Substitutions in a minibinder against a Streptococcus DNA repair protein

The target was a DNA repair protein from Streptococcus, possibly a single domain of it: MLDAKQLRKLRRSDLFELLVEQAKEIEELQGQVKELEGKLERRELEVTDAGSIAEAALAISKVFEEAQAAADTYLYNVKRMADAKNNIDDEA

The starting design was an 83-residue minibinder: SGPFAKAMKENPGKFMAAAVNSMIKAMPDLEDPDADFEGALEDVEELIAMVKKALKERGSKIIKKLLKALKEERKVYEDMLAQ

The predicted pose of the binder on its target:
Amino acid sequence: MLDAKQLRKLRRSDLFELLVEQAKEIEELQGQVKELEGKLERRELEVTDAGSIAEAALAISKVFEEAQAAADTYLYNVKRMADAKNNIDDEA
Amino acid sequence: SGPFAKAMKENPGKFMAAAVNSMIKAMPDLEDPDADFEGALEDVEELIAMVKKALKERGSKIIKKLLKALKEERKVYEDMLAQ
């Protein structure tokens, strides 16, 4: 299990590669769930499969929201840095 | 790699939050006279290239947001170096 100390040893490029890989996997899984949901709507799958698909959809939606929140946090902090830079310019 | 891939599978939300926090802490302090903005700019340019390649292979709302953030970070460092 990766912990906070191991994450601090990684370069930013390593961390971004992992984030990009995670984002791709999350969006791949979302596509697979959407495909399965379509098959259920078209009655190409049995009703007994519907529970597993619904559970997968909920889990993936939660992970997707967490990934979006992480990206939002990064963007927010960059915007705060940009705002701080403007204050430095006004004082210089 | 094995341990990082395992961690992402087991708890992707906590991994992503911790990774973002580490990246934010690694950002140079704009008021630190010893900050290396040239190095920071070089690092961000490498990240932009990597993320653009990933988007060319596959569109992603999450990756697009990361690219937007990187471009804004690049501009801050460019502006610091132009002073």

Every structure and every effect on binding described here came from computation, not from experiment.

1. For binding to the target, R58→N/L70→S was predicted to be severely detrimental. In the starting binder, loop residue R58 formed a salt bridge with target E28, and L70 in helix 4 rested against target F16 and Y74. The candidate could not be placed reliably on the target. Losing a charge pair, or putting a small polar serine beside two aromatic rings, could have been responsible.

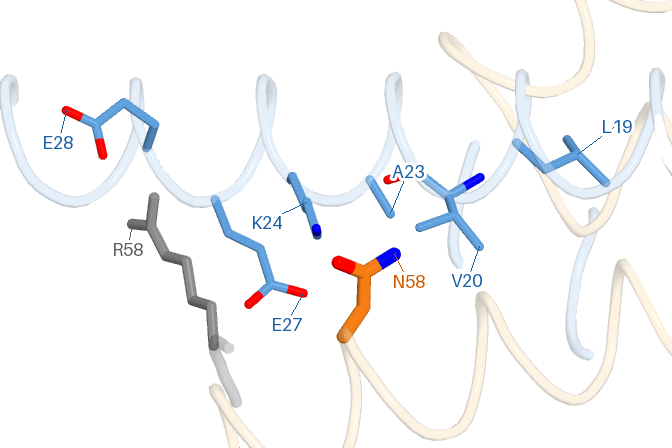
R58→N is overlaid on the earlier design's pose near target K24, E27 and E28, with the old side chain gray, the new one orange and target residues blue. These views use one predicted model apiece and draw its polar contacts as dashes; the text goes by what most predictions agree on, which may be fewer bonds.

2. With K65→F/A69→L, the binder was predicted to hold the target far less tightly. In helix 4, K65 had made a hydrogen bond to target Q68 and a salt bridge to target D72, while A69 lay against target Y74 and L75. No trustworthy complex emerged, but phenylalanine cannot make those polar bonds, and leucine may have been too large for the alanine's space.

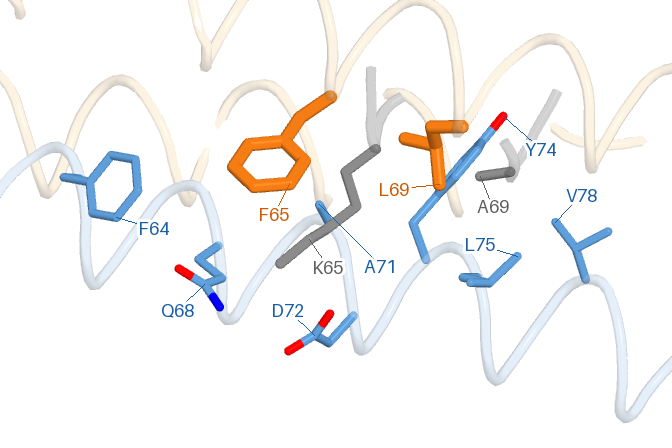
K65→F/A69→L is shown with target Q68, A71, D72, Y74 and L75.

3. The modelled interaction between the target and the S22→A/K65→T variant benefited. Binder T65 gave up the salt bridge to target D72, kept the contacts with target Q68 and A71, and added one with target L75. Threonine's hydroxyl and methyl groups plausibly suited this partly polar, partly hydrophobic patch. Position 22 in helix 2 only grazed the target before and after, though alanine may have steadied the helix. Neither substitution was tested alone, and both went forward in the best design so far.

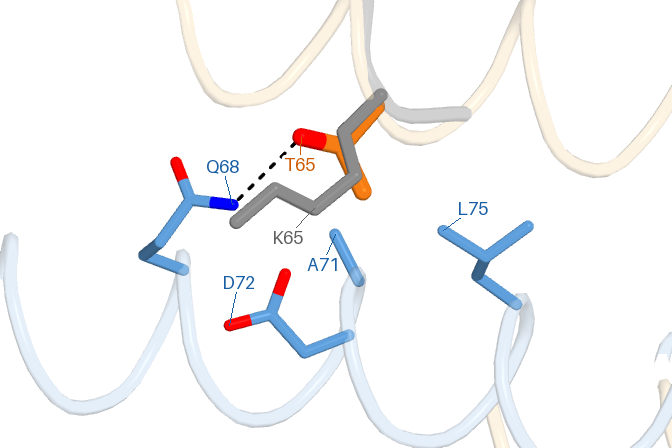
K65→T is shown among target Q68, A71, D72 and L75.

4. Variant A22→I/E31→D was predicted to preserve affinity. The isoleucine reached target L7, R8 and L15, where alanine had made little contact, while loop position 31 just brushed target I88 with either acid. Elsewhere, binder F4 traded target L2 for L29, and binder F15 lost target L18. Gains and losses may have cancelled, and the pair was not kept.

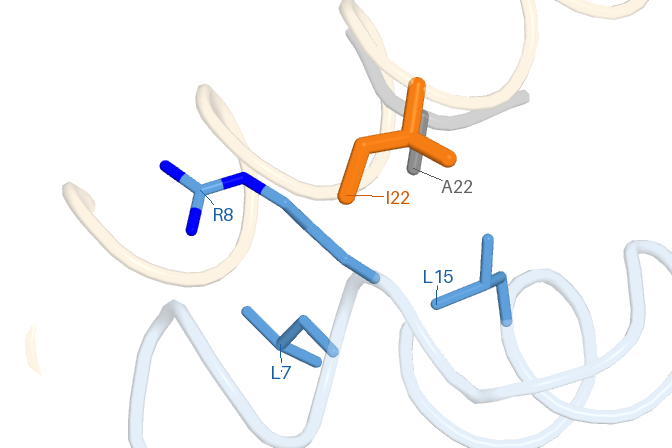
A22→I is shown beside target L7, R8 and L15.

5. For computed binding, A19→G/E73→Q was neutral. In helix 2, glycine gave up most of the alanine's contact with target L19. In helix 4, glutamine lost the salt bridge to target R12 but retained the hydrogen bond to target Y74 and the contact with target V78. That salt bridge therefore seemed dispensable here, though the best design so far stayed unchanged.

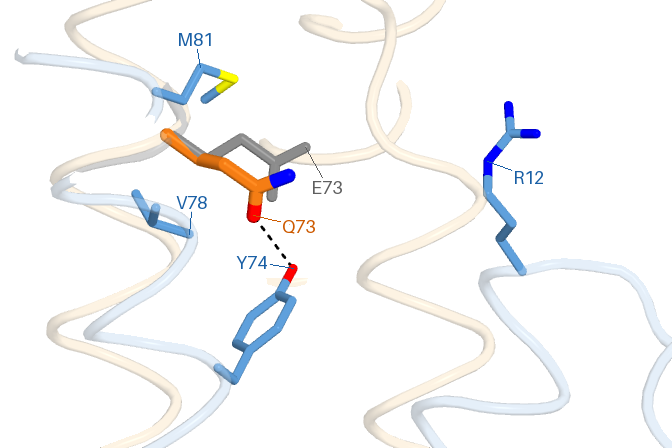
E73→Q is shown with target R12, Y74, V78 and M81.

6. With A18→E/E73→K, the binder was expected to bind much less tightly. A18 in helix 2 had scarcely met target L7, whereas E73 had bonded to target R12 and Y74. The candidate's position on the target was too uncertain to read contacts from. A lysine facing target R12 would turn attraction into repulsion, a plausible cause, although this pair alone could not separate the two substitutions.

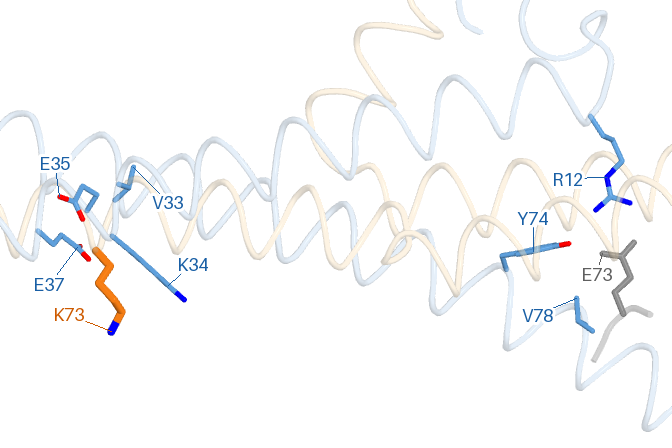
E73→K is overlaid on the earlier design's pose near target R12, Y74 and V78.

7. The predicted interaction with the P28→W/K68→Y variant suffered. In helix 4, tyrosine kept the contact with target L75 and removed a positive charge close to target K79, which might have been expected to help. Loop position 28 remained marginal, skimming target R80 instead of M81. However, binder I24 lost target Y74, and binder K61 lost its backbone hydrogen bond to target E27, so the cost may have been indirect.

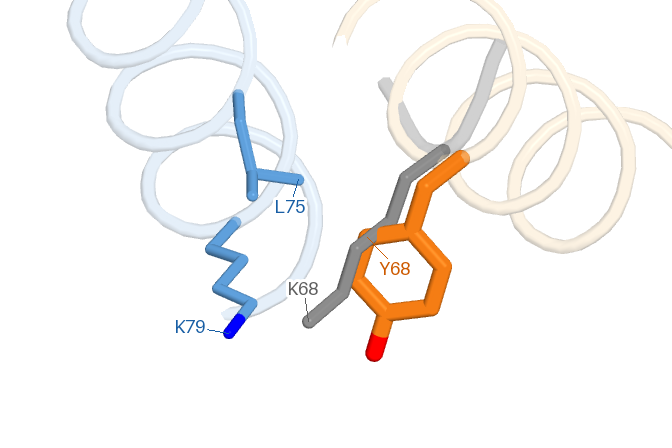
K68→Y is shown next to target L75 and K79.

8. Variant T65→D/D79→S was computed to lower affinity. Binder D65 still hydrogen-bonded to target Q68, but it lost the packing against target A71 and L75 and brought a negative charge near target D72. Further along helix 4, S79 gained a hydrogen bond to target K85. Repulsion and lost packing at position 65 seemed the likelier explanation.

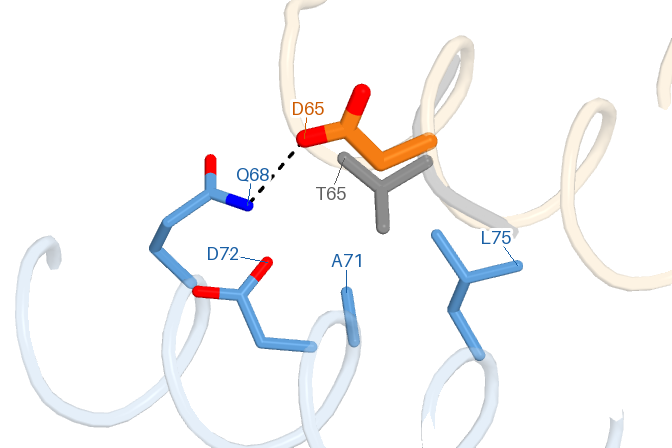
T65→D is shown among target Q68, A71, D72 and L75.

9. For binding to the target, A17→I was predicted to be neutral. The larger side chain in helix 2 settled against target A70, which alanine had hardly reached, while binder K61 lost its backbone hydrogen bond to target E27. The added hydrophobic contact brought no net gain and was not carried forward.

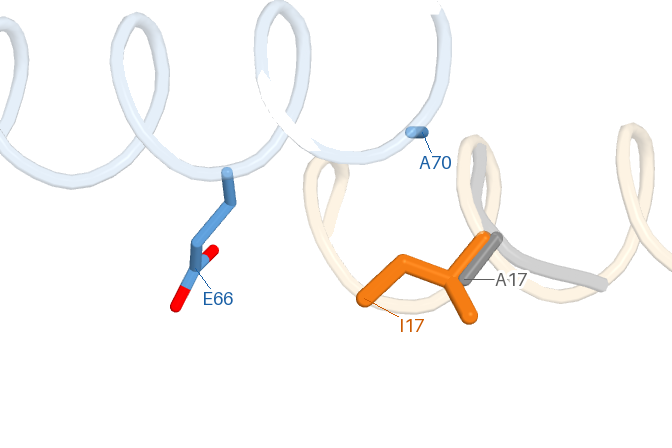
A17→I is shown beside target E66 and A70.

10. With K25→E/I63→V, the modelled binder appeared to bind about as tightly. K25 in helix 2 had no lasting partner on the target, and glutamate there formed a salt bridge with target R8. In helix 4, the shorter valine kept target V20 but lost target A23. One change may have offset the other, and neither was retained.

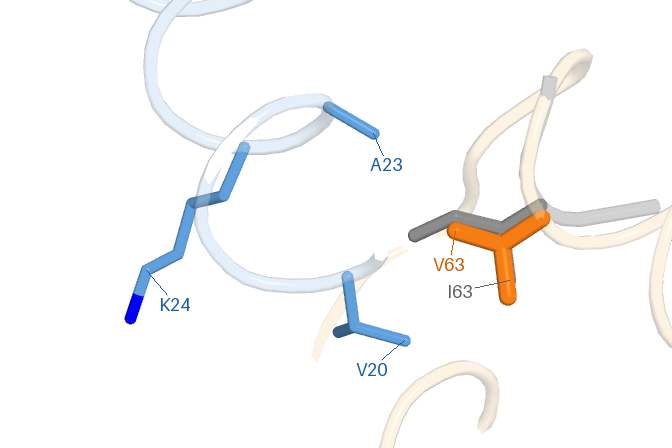
I63→V is shown with target V20, A23 and K24.

11. The computed interaction between the target and the K25→Y variant benefited. Tyrosine lay against target R8, where lysine had found no stable contact. An aromatic ring can pack along an arginine without the repulsion of a second positive charge, which probably helped. Binder A22 also gained contact with target L15, as did binder E31 with target I88. This single substitution joined the best design so far.

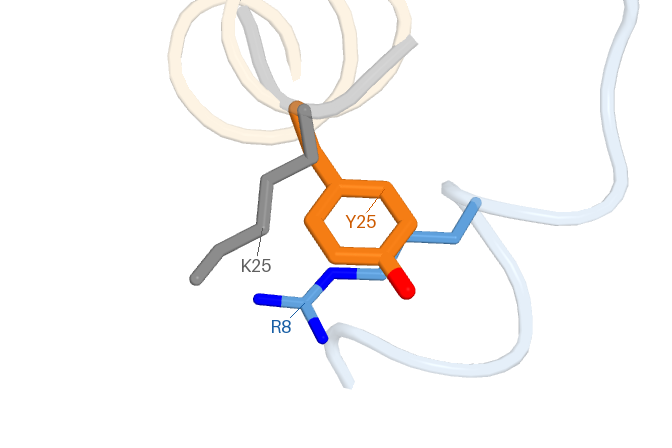
K25→Y is shown next to target R8.

12. Variant A17→L/Y77→D was predicted to lower affinity sharply. Binder Y77 in helix 4 had leaned on target M81, and binder A17 had only skirted target A70. The candidate yielded no dependable bound structure. Since position 17 had tolerated isoleucine, suspicion fell mainly on replacing an aromatic ring with a short, charged side chain beside a methionine.

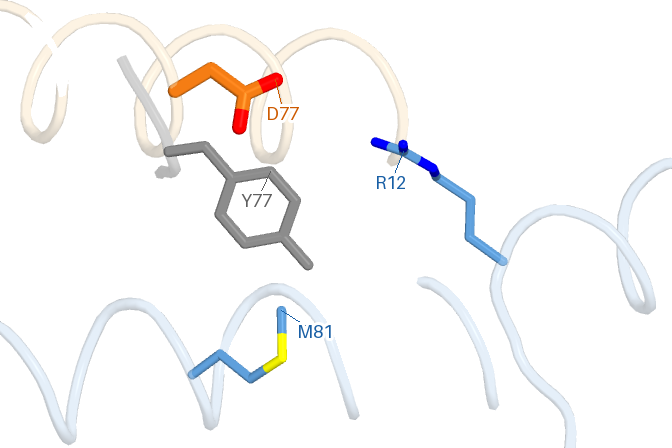
Y77→D is shown with target R12 and M81.

13. For modelled binding, L47→E/V51→A was beneficial. Both positions lay in helix 3. Glutamate preserved the leucine's packing against target R12, S13 and F16, and added a salt bridge to that arginine and hydrogen bonds to the serine's side chain and backbone. A51 still touched target F16, as valine had. Nearby, binder D43 and E46 gained contacts with target R12 and S13 respectively, while binder A26 lost target R12. The polar network offered a plausible reason, though the smaller residue at 51 could also have mattered. Both substitutions entered the best design so far.

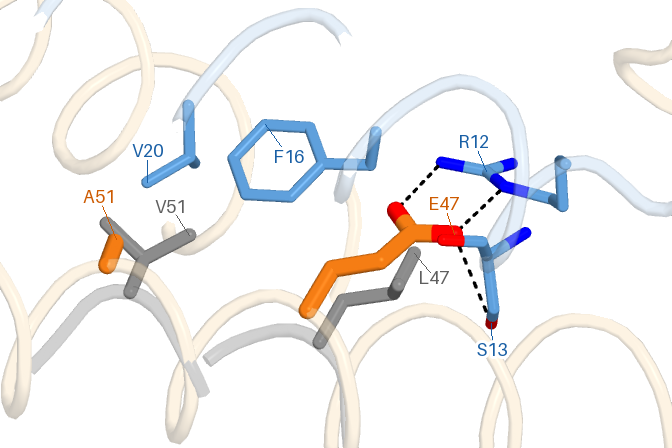
L47→E/V51→A is shown with target R12, S13, F16 and V20.

14. With E57→Y/Q83→R, the binder was expected to bind about as tightly as before. Tyrosine in helix 3 forfeited the salt bridge to target K24 and found no steady replacement. At the binder's C terminus, arginine turned a hydrogen bond with target D89 into a salt bridge, but sat near the like charge of target K85, which now paired with binder D79. These effects seemed to balance, and the candidate was set aside.

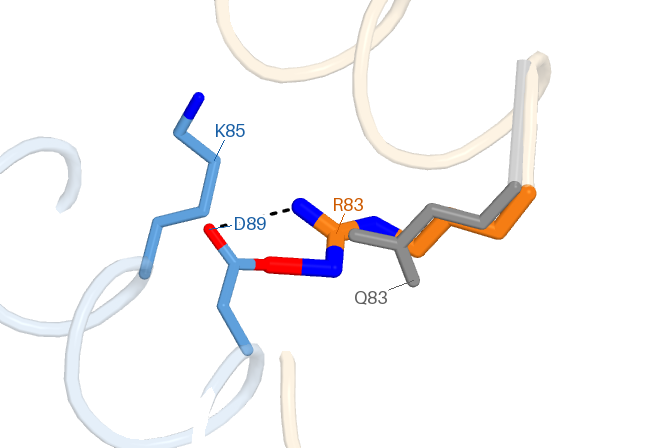
Q83→R is shown beside target K85 and D89.

15. The predicted interaction with the M23→L/E47→L variant was essentially unaffected. Restoring leucine at binder position 47 removed its polar bonds to target R12 and S13. In helix 2, L23 lost target F16 but gained packing against target R12 and L19, plus a backbone hydrogen bond to that arginine. Either these contacts compensated, or E47 mattered less than its bonds suggested. The best design so far kept M23 and E47.

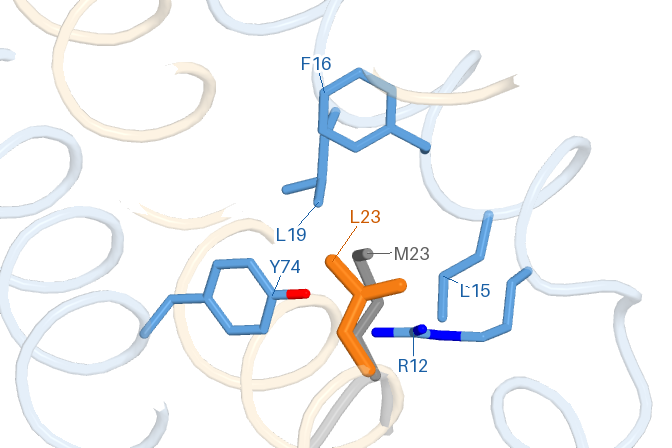
M23→L is shown among target R12, L15, F16, L19 and Y74.

16. Variant A18→E/E31→W was computed to preserve affinity. Binder E18 made firmer contact with target L2, and W31 in the loop covered target A84 as well as I88. Binder L30 gained those same two partners, but binder D79 and Q83 lost their contacts with target K85 and D89. The pair was not kept. Its tolerance of A18→E did point to E73→K as the main problem in candidate 6.

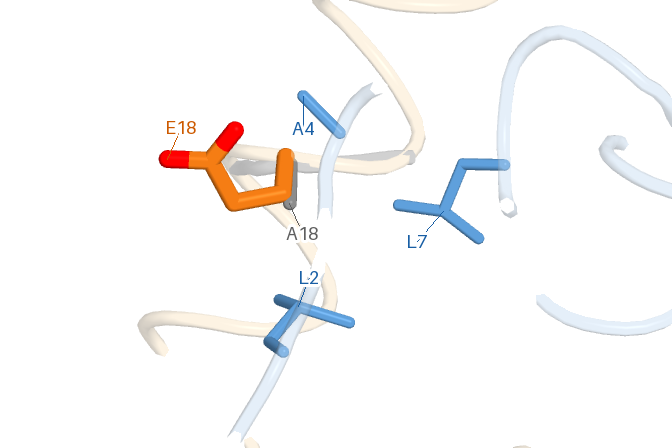
A18→E is shown with target L2, A4 and L7.

The best design overall was candidate 13, which carried S22→A/K25→Y/L47→E/V51→A/K65→T. It was predicted to bind far better than the start, with a confidently modelled interface.

Its sequence was: SGPFAKAMKENPGKFMAAAVNAMIYAMPDLEDPDADFEGALEDVEEEIAMAKKALKERGSKIIKTLLKALKEERKVYEDMLAQ

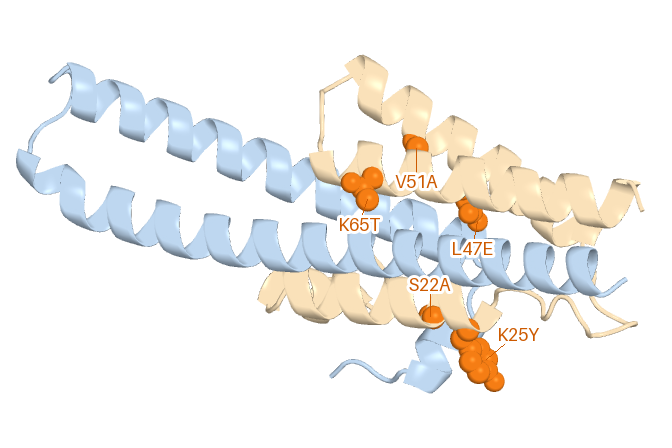
The whole final complex is shown with the target pale blue, the binder pale orange and the side chains that differ from the start as orange spheres.

What did this target want from a binder? The predictions favored a hydrophobic center, with binder M16, V20, M23, I24, M50, L66, A69 and L70 covering the surface around target F16, L19 and Y74, and binder Y77 against target M81. Around it, they favored side chains that combine packing with polar character: tyrosine at 25 against target R8, threonine at 65 between target Q68 and L75, and glutamate at 47 facing target R12 and S13. Only the tyrosine's benefit was isolated, since the other two arrived with alanines at 22 and 51. Position 73 accepted glutamate or glutamine, both of which hydrogen-bonded to target Y74.

The warnings all came from paired substitutions and so remained inferences. The predictions disfavored small polar or charged residues at binder positions 70 and 77, bulky hydrophobic residues at 65 and 69 together, and like charges facing target R12 or D72. They also disfavored large aromatics at binder positions 28 and 68 together. Candidates with extra hydrophobic bulk at 17, 22 or 31 made new contacts but lost others, with no predicted gain in binding.